Researcher: The target is preprotein translocase subunit SecA from Legionellaceae.

Target sequence: MNDELDSKKMNEMDILRLFYDEMVAQGVTREQVFLSIEEEAAAKLSQKIKAPVSVEDAQKLADICIANEWLERTTADPNYKYLSLTENGLQIVLVNQYT

Starting minibinder: SNLVFNPGELIVFLRIKRRIRDAIIKRIKELLREIDGLWIRKYELQARAEYDGSALAEIKKTEREIDEKYAQVDALKAMLQAVLGLINEAKANN

Here is the predicted structure of the unmutated complex.
């Protein structure tokens, strides 16, 4: 019923852009960037979208990215420590930046 | 107050700092592989704990090892950010 009411403030692309922006800032390749989706990431997302972002909401979007194989876990840890951007995820964010 | 170099000095500075950057990343990857193995061991111990209570102590030990290695990754990440800051400052000033 309320599934059609979406938050235009944040989506899974905002998660992928965190990884892409860090890749560019560090001057390294996608597989050399490891980010945890925790309090610091939620704060960066909030600053970028200019709205409050909870860690829980950011982690729900990270789950979507992992399920789509745009992000991957670097360990068997089921939490959100040190995720990495996949080749498919990089392709998705590169295509999306033109829109 | 700045990292200002002649061209020869800049080349050497950047080469050294980039080697340090790469070494830190390599160590982080090694630690993440070790953490992965510890998580797999933890899952195996959790399954064993359903019929062997002695596995509970081994789970606690494994969790401490994981925590210790994540602390090392955190420290290396902070060192990485410091090295990247030096690289960026040198590039901006020269």

Modeller: Nothing here is measured in a lab; the structures and the effect of each substitution are computed predictions.

Researcher: What does Y70E do in the binder's second helix?

Modeller: It ranks higher than the start and becomes the incumbent, the design that further substitutions build on. Tyr70 hydrogen-bonds to target Asp77 and rests against Lys81 and Tyr82. Glu70 keeps the packing but trades that bond for a negative charge near Asp77, and binder Asp74 loses its hydrogen bond to target Tyr82. These contacts don't explain the gain.

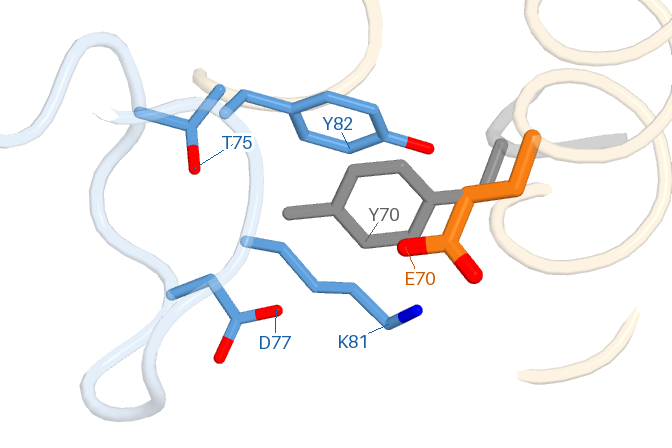
Y70E near target Thr75, Asp77, Lys81 and Tyr82, with the old side chain gray, the new one orange and target residues blue. The close-ups each come from a single predicted structure, whose polar contacts are dashed; the text follows the consensus of the predictions, so the two can differ.

Researcher: And I28M with Q81M, one in each helix?

Modeller: That variant ranks worse, so the incumbent stays. Ile28 lies against target Phe34, which Met28 only grazes. Position 81 hardly reaches target Glu22 and Gln26 with either side chain. Binder Glu70 and Asp74 gain hydrogen bonds to target Tyr82, while binder Arg21 loses one to target Gly27. Looser packing on Phe34 may contribute, but neither substitution is isolated.

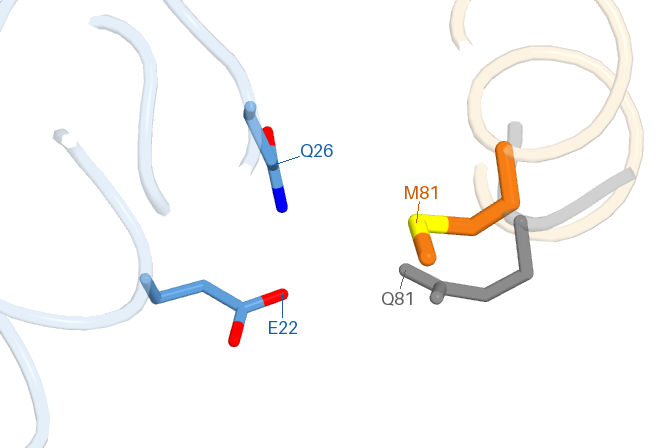
Q81M beside target Glu22 and Gln26.

Researcher: What about D36H together with the reversal E70Y?

Modeller: It scores far below the incumbent. Asp36 sits against target Thr75 and hydrogen-bonds to the Ala76 backbone, but the variant has no reliable placement to compare. Tyrosine at 70 already ranks below glutamate, and the bulkier histidine may add to the cost by fitting that loop poorly.

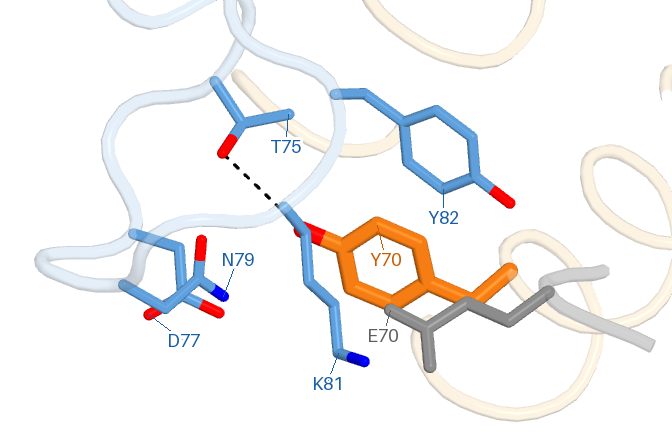
E70Y with target Thr75, Asp77, Asn79, Lys81 and Tyr82.

Researcher: How does K77Q fare, in the second helix?

Modeller: It is expected to enhance affinity and joins Y70E in the incumbent. Lysine and glutamine both hydrogen-bond to the backbone of target Phe34, so that contact needs no positive charge. Binder Asp74 also regains its bond to target Tyr82, which may account for some of the improvement.

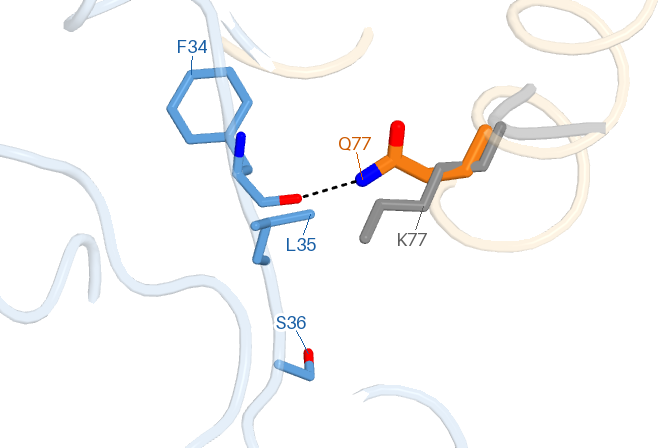
K77Q beside target Phe34, Leu35 and Ser36.

Researcher: What happens when Y43F removes a hydroxyl from the first helix?

Modeller: The ranking is essentially unchanged, and Tyr43 stays. Phenylalanine gives up the hydrogen bond to the backbone of target Ala76, still rests on that residue and adds contact with Pro78. Either the bond matters little or the new packing makes up for it.

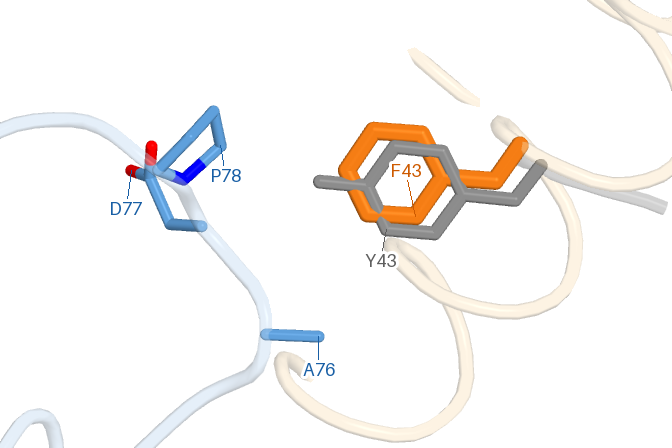
Y43F with target Ala76, Asp77 and Pro78.

Researcher: And reversing a charge with E70R?

Modeller: That ranks lower, so Glu70 remains. Arginine replaces the like-charge pairing with a salt bridge to target Asp77, keeps touching Lys81 and makes a backbone hydrogen bond with Tyr82. It no longer packs against Tyr82, which might matter. However, tyrosine at 70 has that packing and also trails glutamate, so the preference is not fully explained.

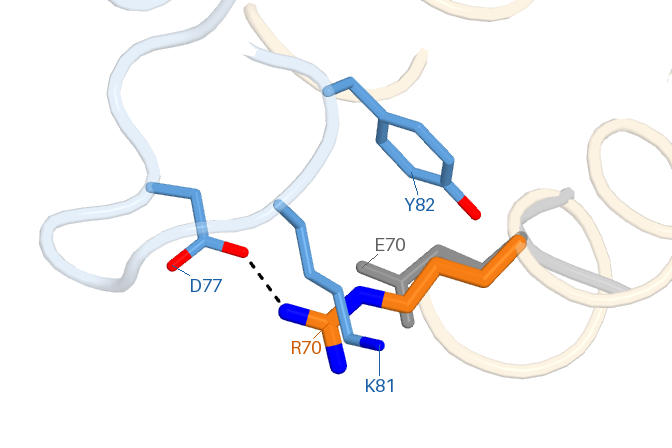
E70R near target Asp77, Lys81 and Tyr82.

Researcher: What comes of W39H plus D74M?

Modeller: The pair is expected to reduce affinity sharply and is set aside. In the incumbent, Trp39 spreads over target Ala76, Asp77 and Pro78, while binder Asp74 bonds to target Tyr82. Histidine offers a smaller ring, and methionine is a poor hydrogen-bond partner. Either could hurt, but the variant's position is too uncertain to show new contacts.

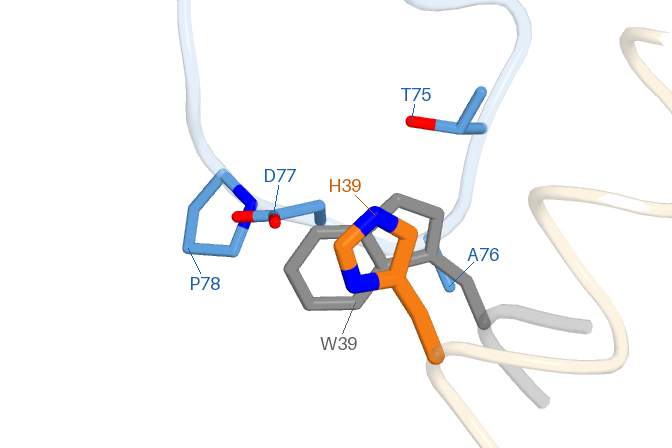
W39H with target Thr75, Ala76, Asp77 and Pro78.

Researcher: How about R21L and L32E, both in the first helix?

Modeller: They rank far worse than the incumbent, with no dependable bound arrangement. Arg21 hydrogen-bonds to the backbones of target Gln26 and Gly27, as leucine's side chain cannot, and leans on Val28. Binder Leu32 nestles among target Phe34, Thr75 and Tyr82, where a carboxylate would probably be costly to bury. The two effects can't be separated.

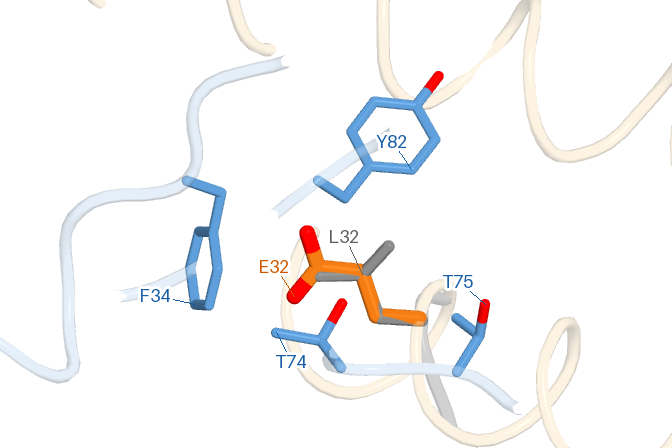
L32E, overlaid on the earlier design's pose, with target Phe34, Thr74, Thr75 and Tyr82.

Researcher: And the uncharged L32Q, paired with D36M?

Modeller: This variant also scores far below the incumbent, and its contacts can't be assigned with confidence. Glutamine puts a polar amide where leucine meets two aromatic rings of the target. Methionine removes the carboxylate beside the backbone of target Ala76. Both are plausible mismatches, though neither is tested alone.

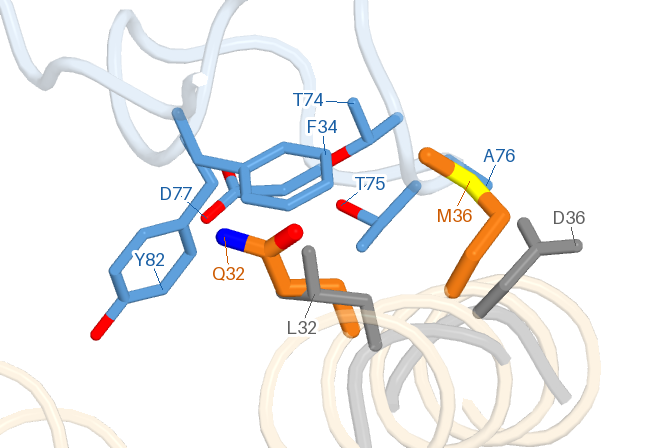
L32Q and D36M, overlaid on the earlier design's pose, with target Phe34, Thr74, Thr75, Ala76, Asp77 and Tyr82.

Researcher: What does Y43H give?

Modeller: It ranks about level with the incumbent and isn't kept. Histidine preserves the hydrogen bond to the backbone of target Ala76, while its packing shifts from Ala76 to Pro78. With tyrosine, phenylalanine and histidine comparable, the position seems tolerant of different aromatic rings.

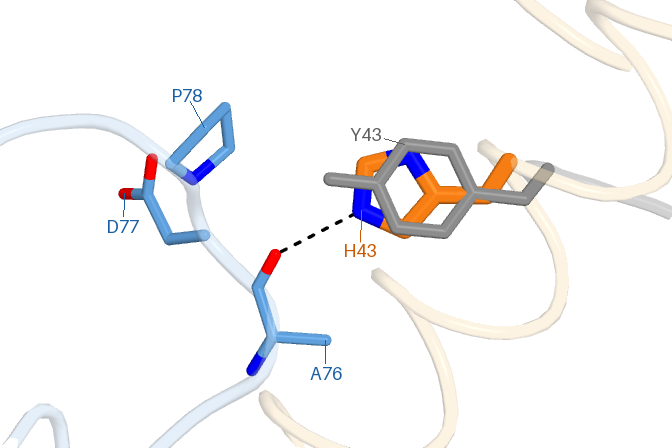
Y43H beside target Ala76, Asp77 and Pro78.

Researcher: What about K26E in the first helix with L84V in the second?

Modeller: The variant scores above the incumbent, and both substitutions carry forward. Position 26 has no persistent target contact before or after, and Val84 meets target Gln26 as leucine does. Binder Ile25 gains packing against target Val28, and binder Leu80 against target Gln26. The smaller valine may let the helices settle closer, but the charge change at 26 could contribute too.

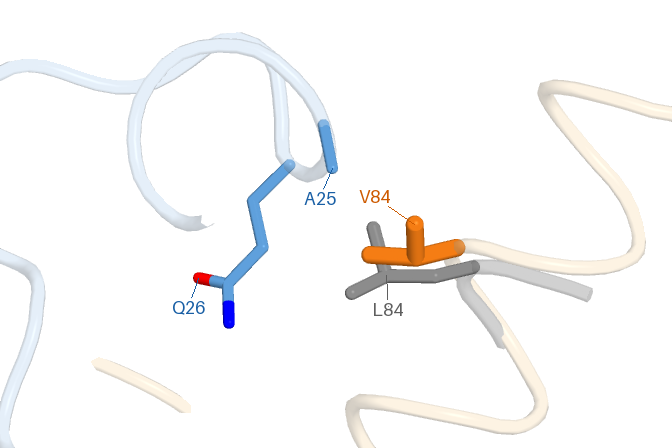
L84V with target Ala25 and Gln26.

Researcher: How does K29M compare?

Modeller: It makes no appreciable difference, so Lys29 stays. Both side chains lie against target Phe34. That suggests the ring uses lysine's hydrocarbon stretch, which methionine can imitate, and has little need for its charged tip.

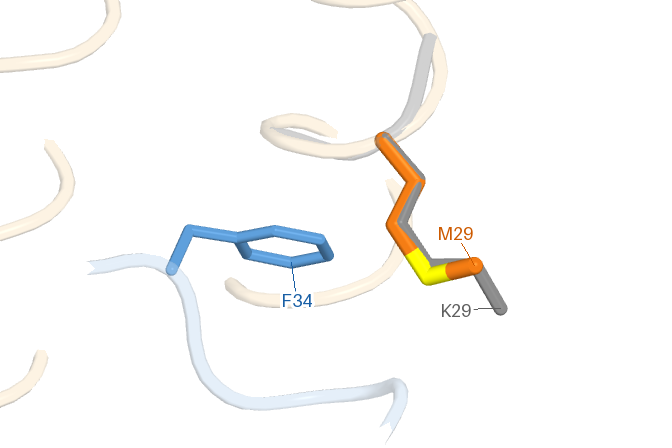
K29M beside target Phe34.

Researcher: And D36N combined with W39R?

Modeller: That ranks far lower and is dropped. Asn36 retains aspartate's contact with target Thr75 and its bond to the Ala76 backbone. Arg39 still touches target Ala76 and Asp77, adding a salt bridge to the latter, but loses tryptophan's contact with Pro78. Binder Leu32 also comes away from target Thr75. The lost packing may outweigh the salt bridge, although Asn36 could share responsibility.

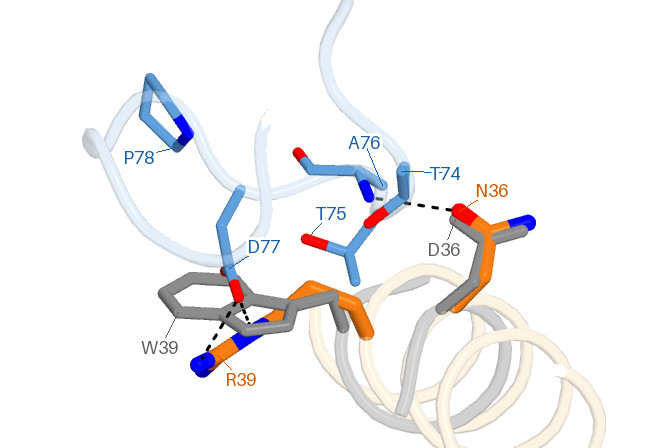
W39R and D36N with target Thr74, Thr75, Ala76, Asp77 and Pro78.

Researcher: What is the effect of I25D, earlier in that helix?

Modeller: It is expected to reduce affinity, so Ile25 remains. Isoleucine contacts target Val28 and Gln32. Aspartate keeps Gln32 and hydrogen-bonds to it, but leaves Val28. One turn away, binder Arg21 loses both its Val28 contact and its bonds to the backbones of target Gln26 and Gly27. A hydrophobic side chain at 25 appears to steady this whole patch.

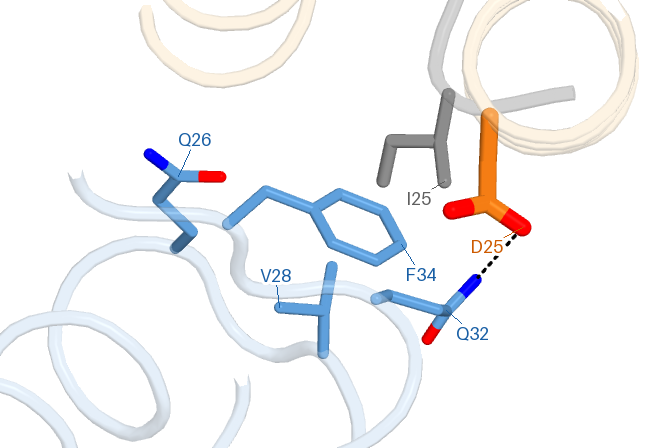
I25D near target Gln26, Val28, Gln32 and Phe34.

Researcher: Where does I40R land?

Modeller: About even with the incumbent, which is retained. Ile40 only brushes target Ala76, whereas the longer arginine rests against it. The added contact brings no evident benefit, as might be expected at the rim of an interface.

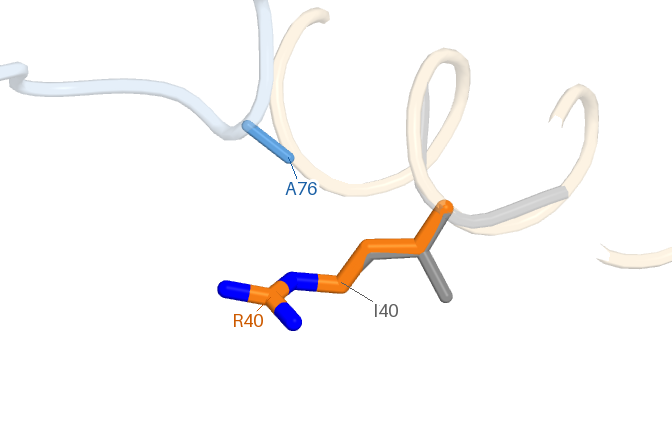
I40R beside target Ala76.

Researcher: What about W39R with Q77F?

Modeller: The pair ranks far worse than the incumbent and cannot be placed reliably on the target. Arginine replaces the broad ring covering target Ala76 through Pro78, and phenylalanine's side chain cannot make glutamine's hydrogen bond to the backbone of target Phe34. Both variants containing Arg39 fare poorly, but each carries a second substitution.

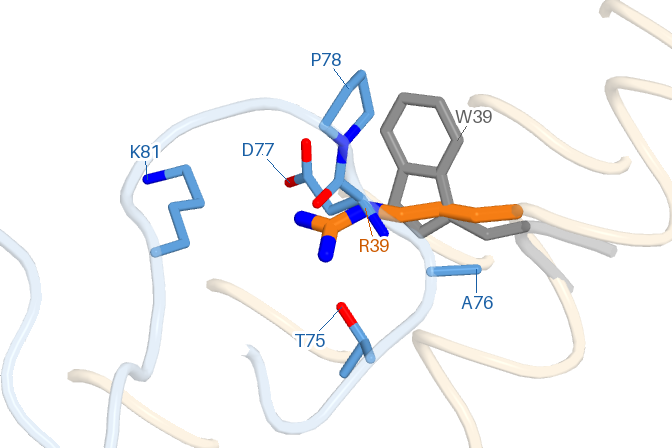
W39R, overlaid on the earlier design's pose, with target Thr75, Ala76, Asp77, Pro78 and Lys81.

Researcher: And L32F on its own?

Modeller: It scores far below the incumbent. Phenylalanine keeps leucine's contacts with target Phe34, Thr75 and Tyr82 and adds Thr74, so the contacts alone don't explain the drop. The larger, flat ring may fit this space badly, which would make shape as important here as hydrophobicity.

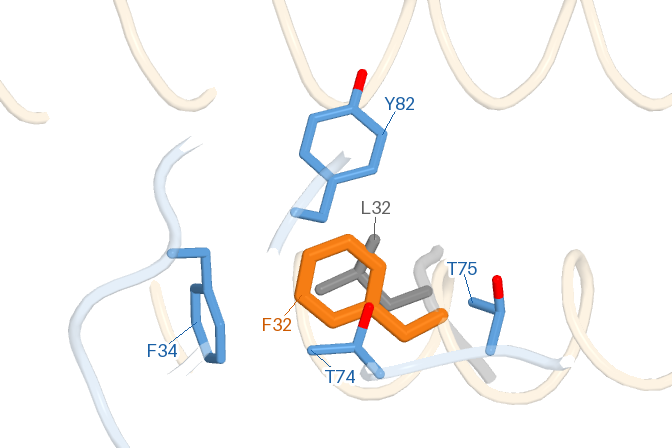
L32F among target Phe34, Thr74, Thr75 and Tyr82.

Researcher: What does W39K do alone?

Modeller: It is expected to reduce affinity greatly, and Trp39 stays. No trustworthy bound structure emerges with lysine, whose thin, flexible chain probably cannot cover target Ala76, Asp77 and Pro78 as the indole does. This isolates the importance of position 39 and agrees with the paired histidine and arginine variants.

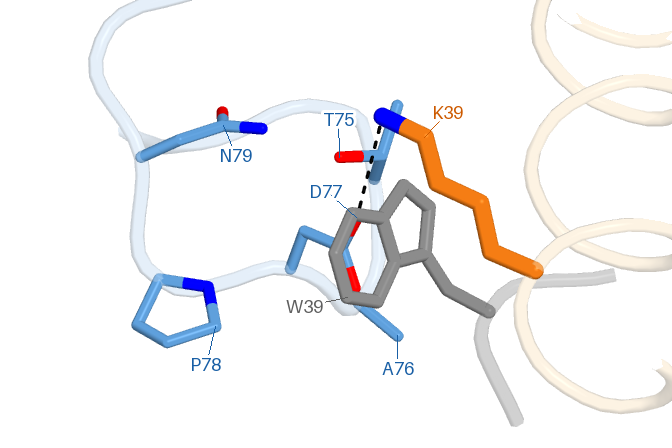
W39K with target Thr75, Ala76, Asp77, Pro78 and Asn79.

Researcher: Which design ranks best overall?

Modeller: The one carrying K26E, Y70E, K77Q and L84V, which ranks far higher than the start and has a confidently predicted interface.

Its sequence: SNLVFNPGELIVFLRIKRRIRDAIIERIKELLREIDGLWIRKYELQARAEYDGSALAEIKKTEREIDEKEAQVDALQAMLQAVVGLINEAKANN

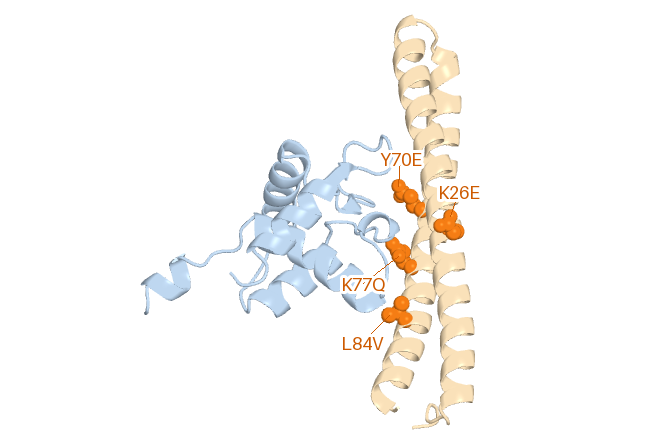
The final complex, with the target pale blue, the binder pale orange and side chains that differ from the start as orange spheres.

Researcher: So what does this target want from a binder?

Modeller: The predictions favor well-fitted packing around its Phe34, its Tyr82 and its loop from Thr75 to Pro78. On the binder, the clearest preferences are leucine at 32 and tryptophan at 39, followed by hydrophobic Ile25 supporting Arg21. Ile28 and the hydrogen-bonding Arg21, Asp36 and Asp74 look worth keeping, though they change only in pairs. The second helix ranks best with glutamate at 70 and glutamine at 77, and Val84 is favored together with Glu26 in the first. Positions 29, 40 and 43 tolerate the alternatives tried.

The predictions argue against phenylalanine and probably polar residues at 32, aspartate at 25, and giving up Trp39. They also caution against chasing a salt bridge to target Asp77, since both variants that form one rank lower.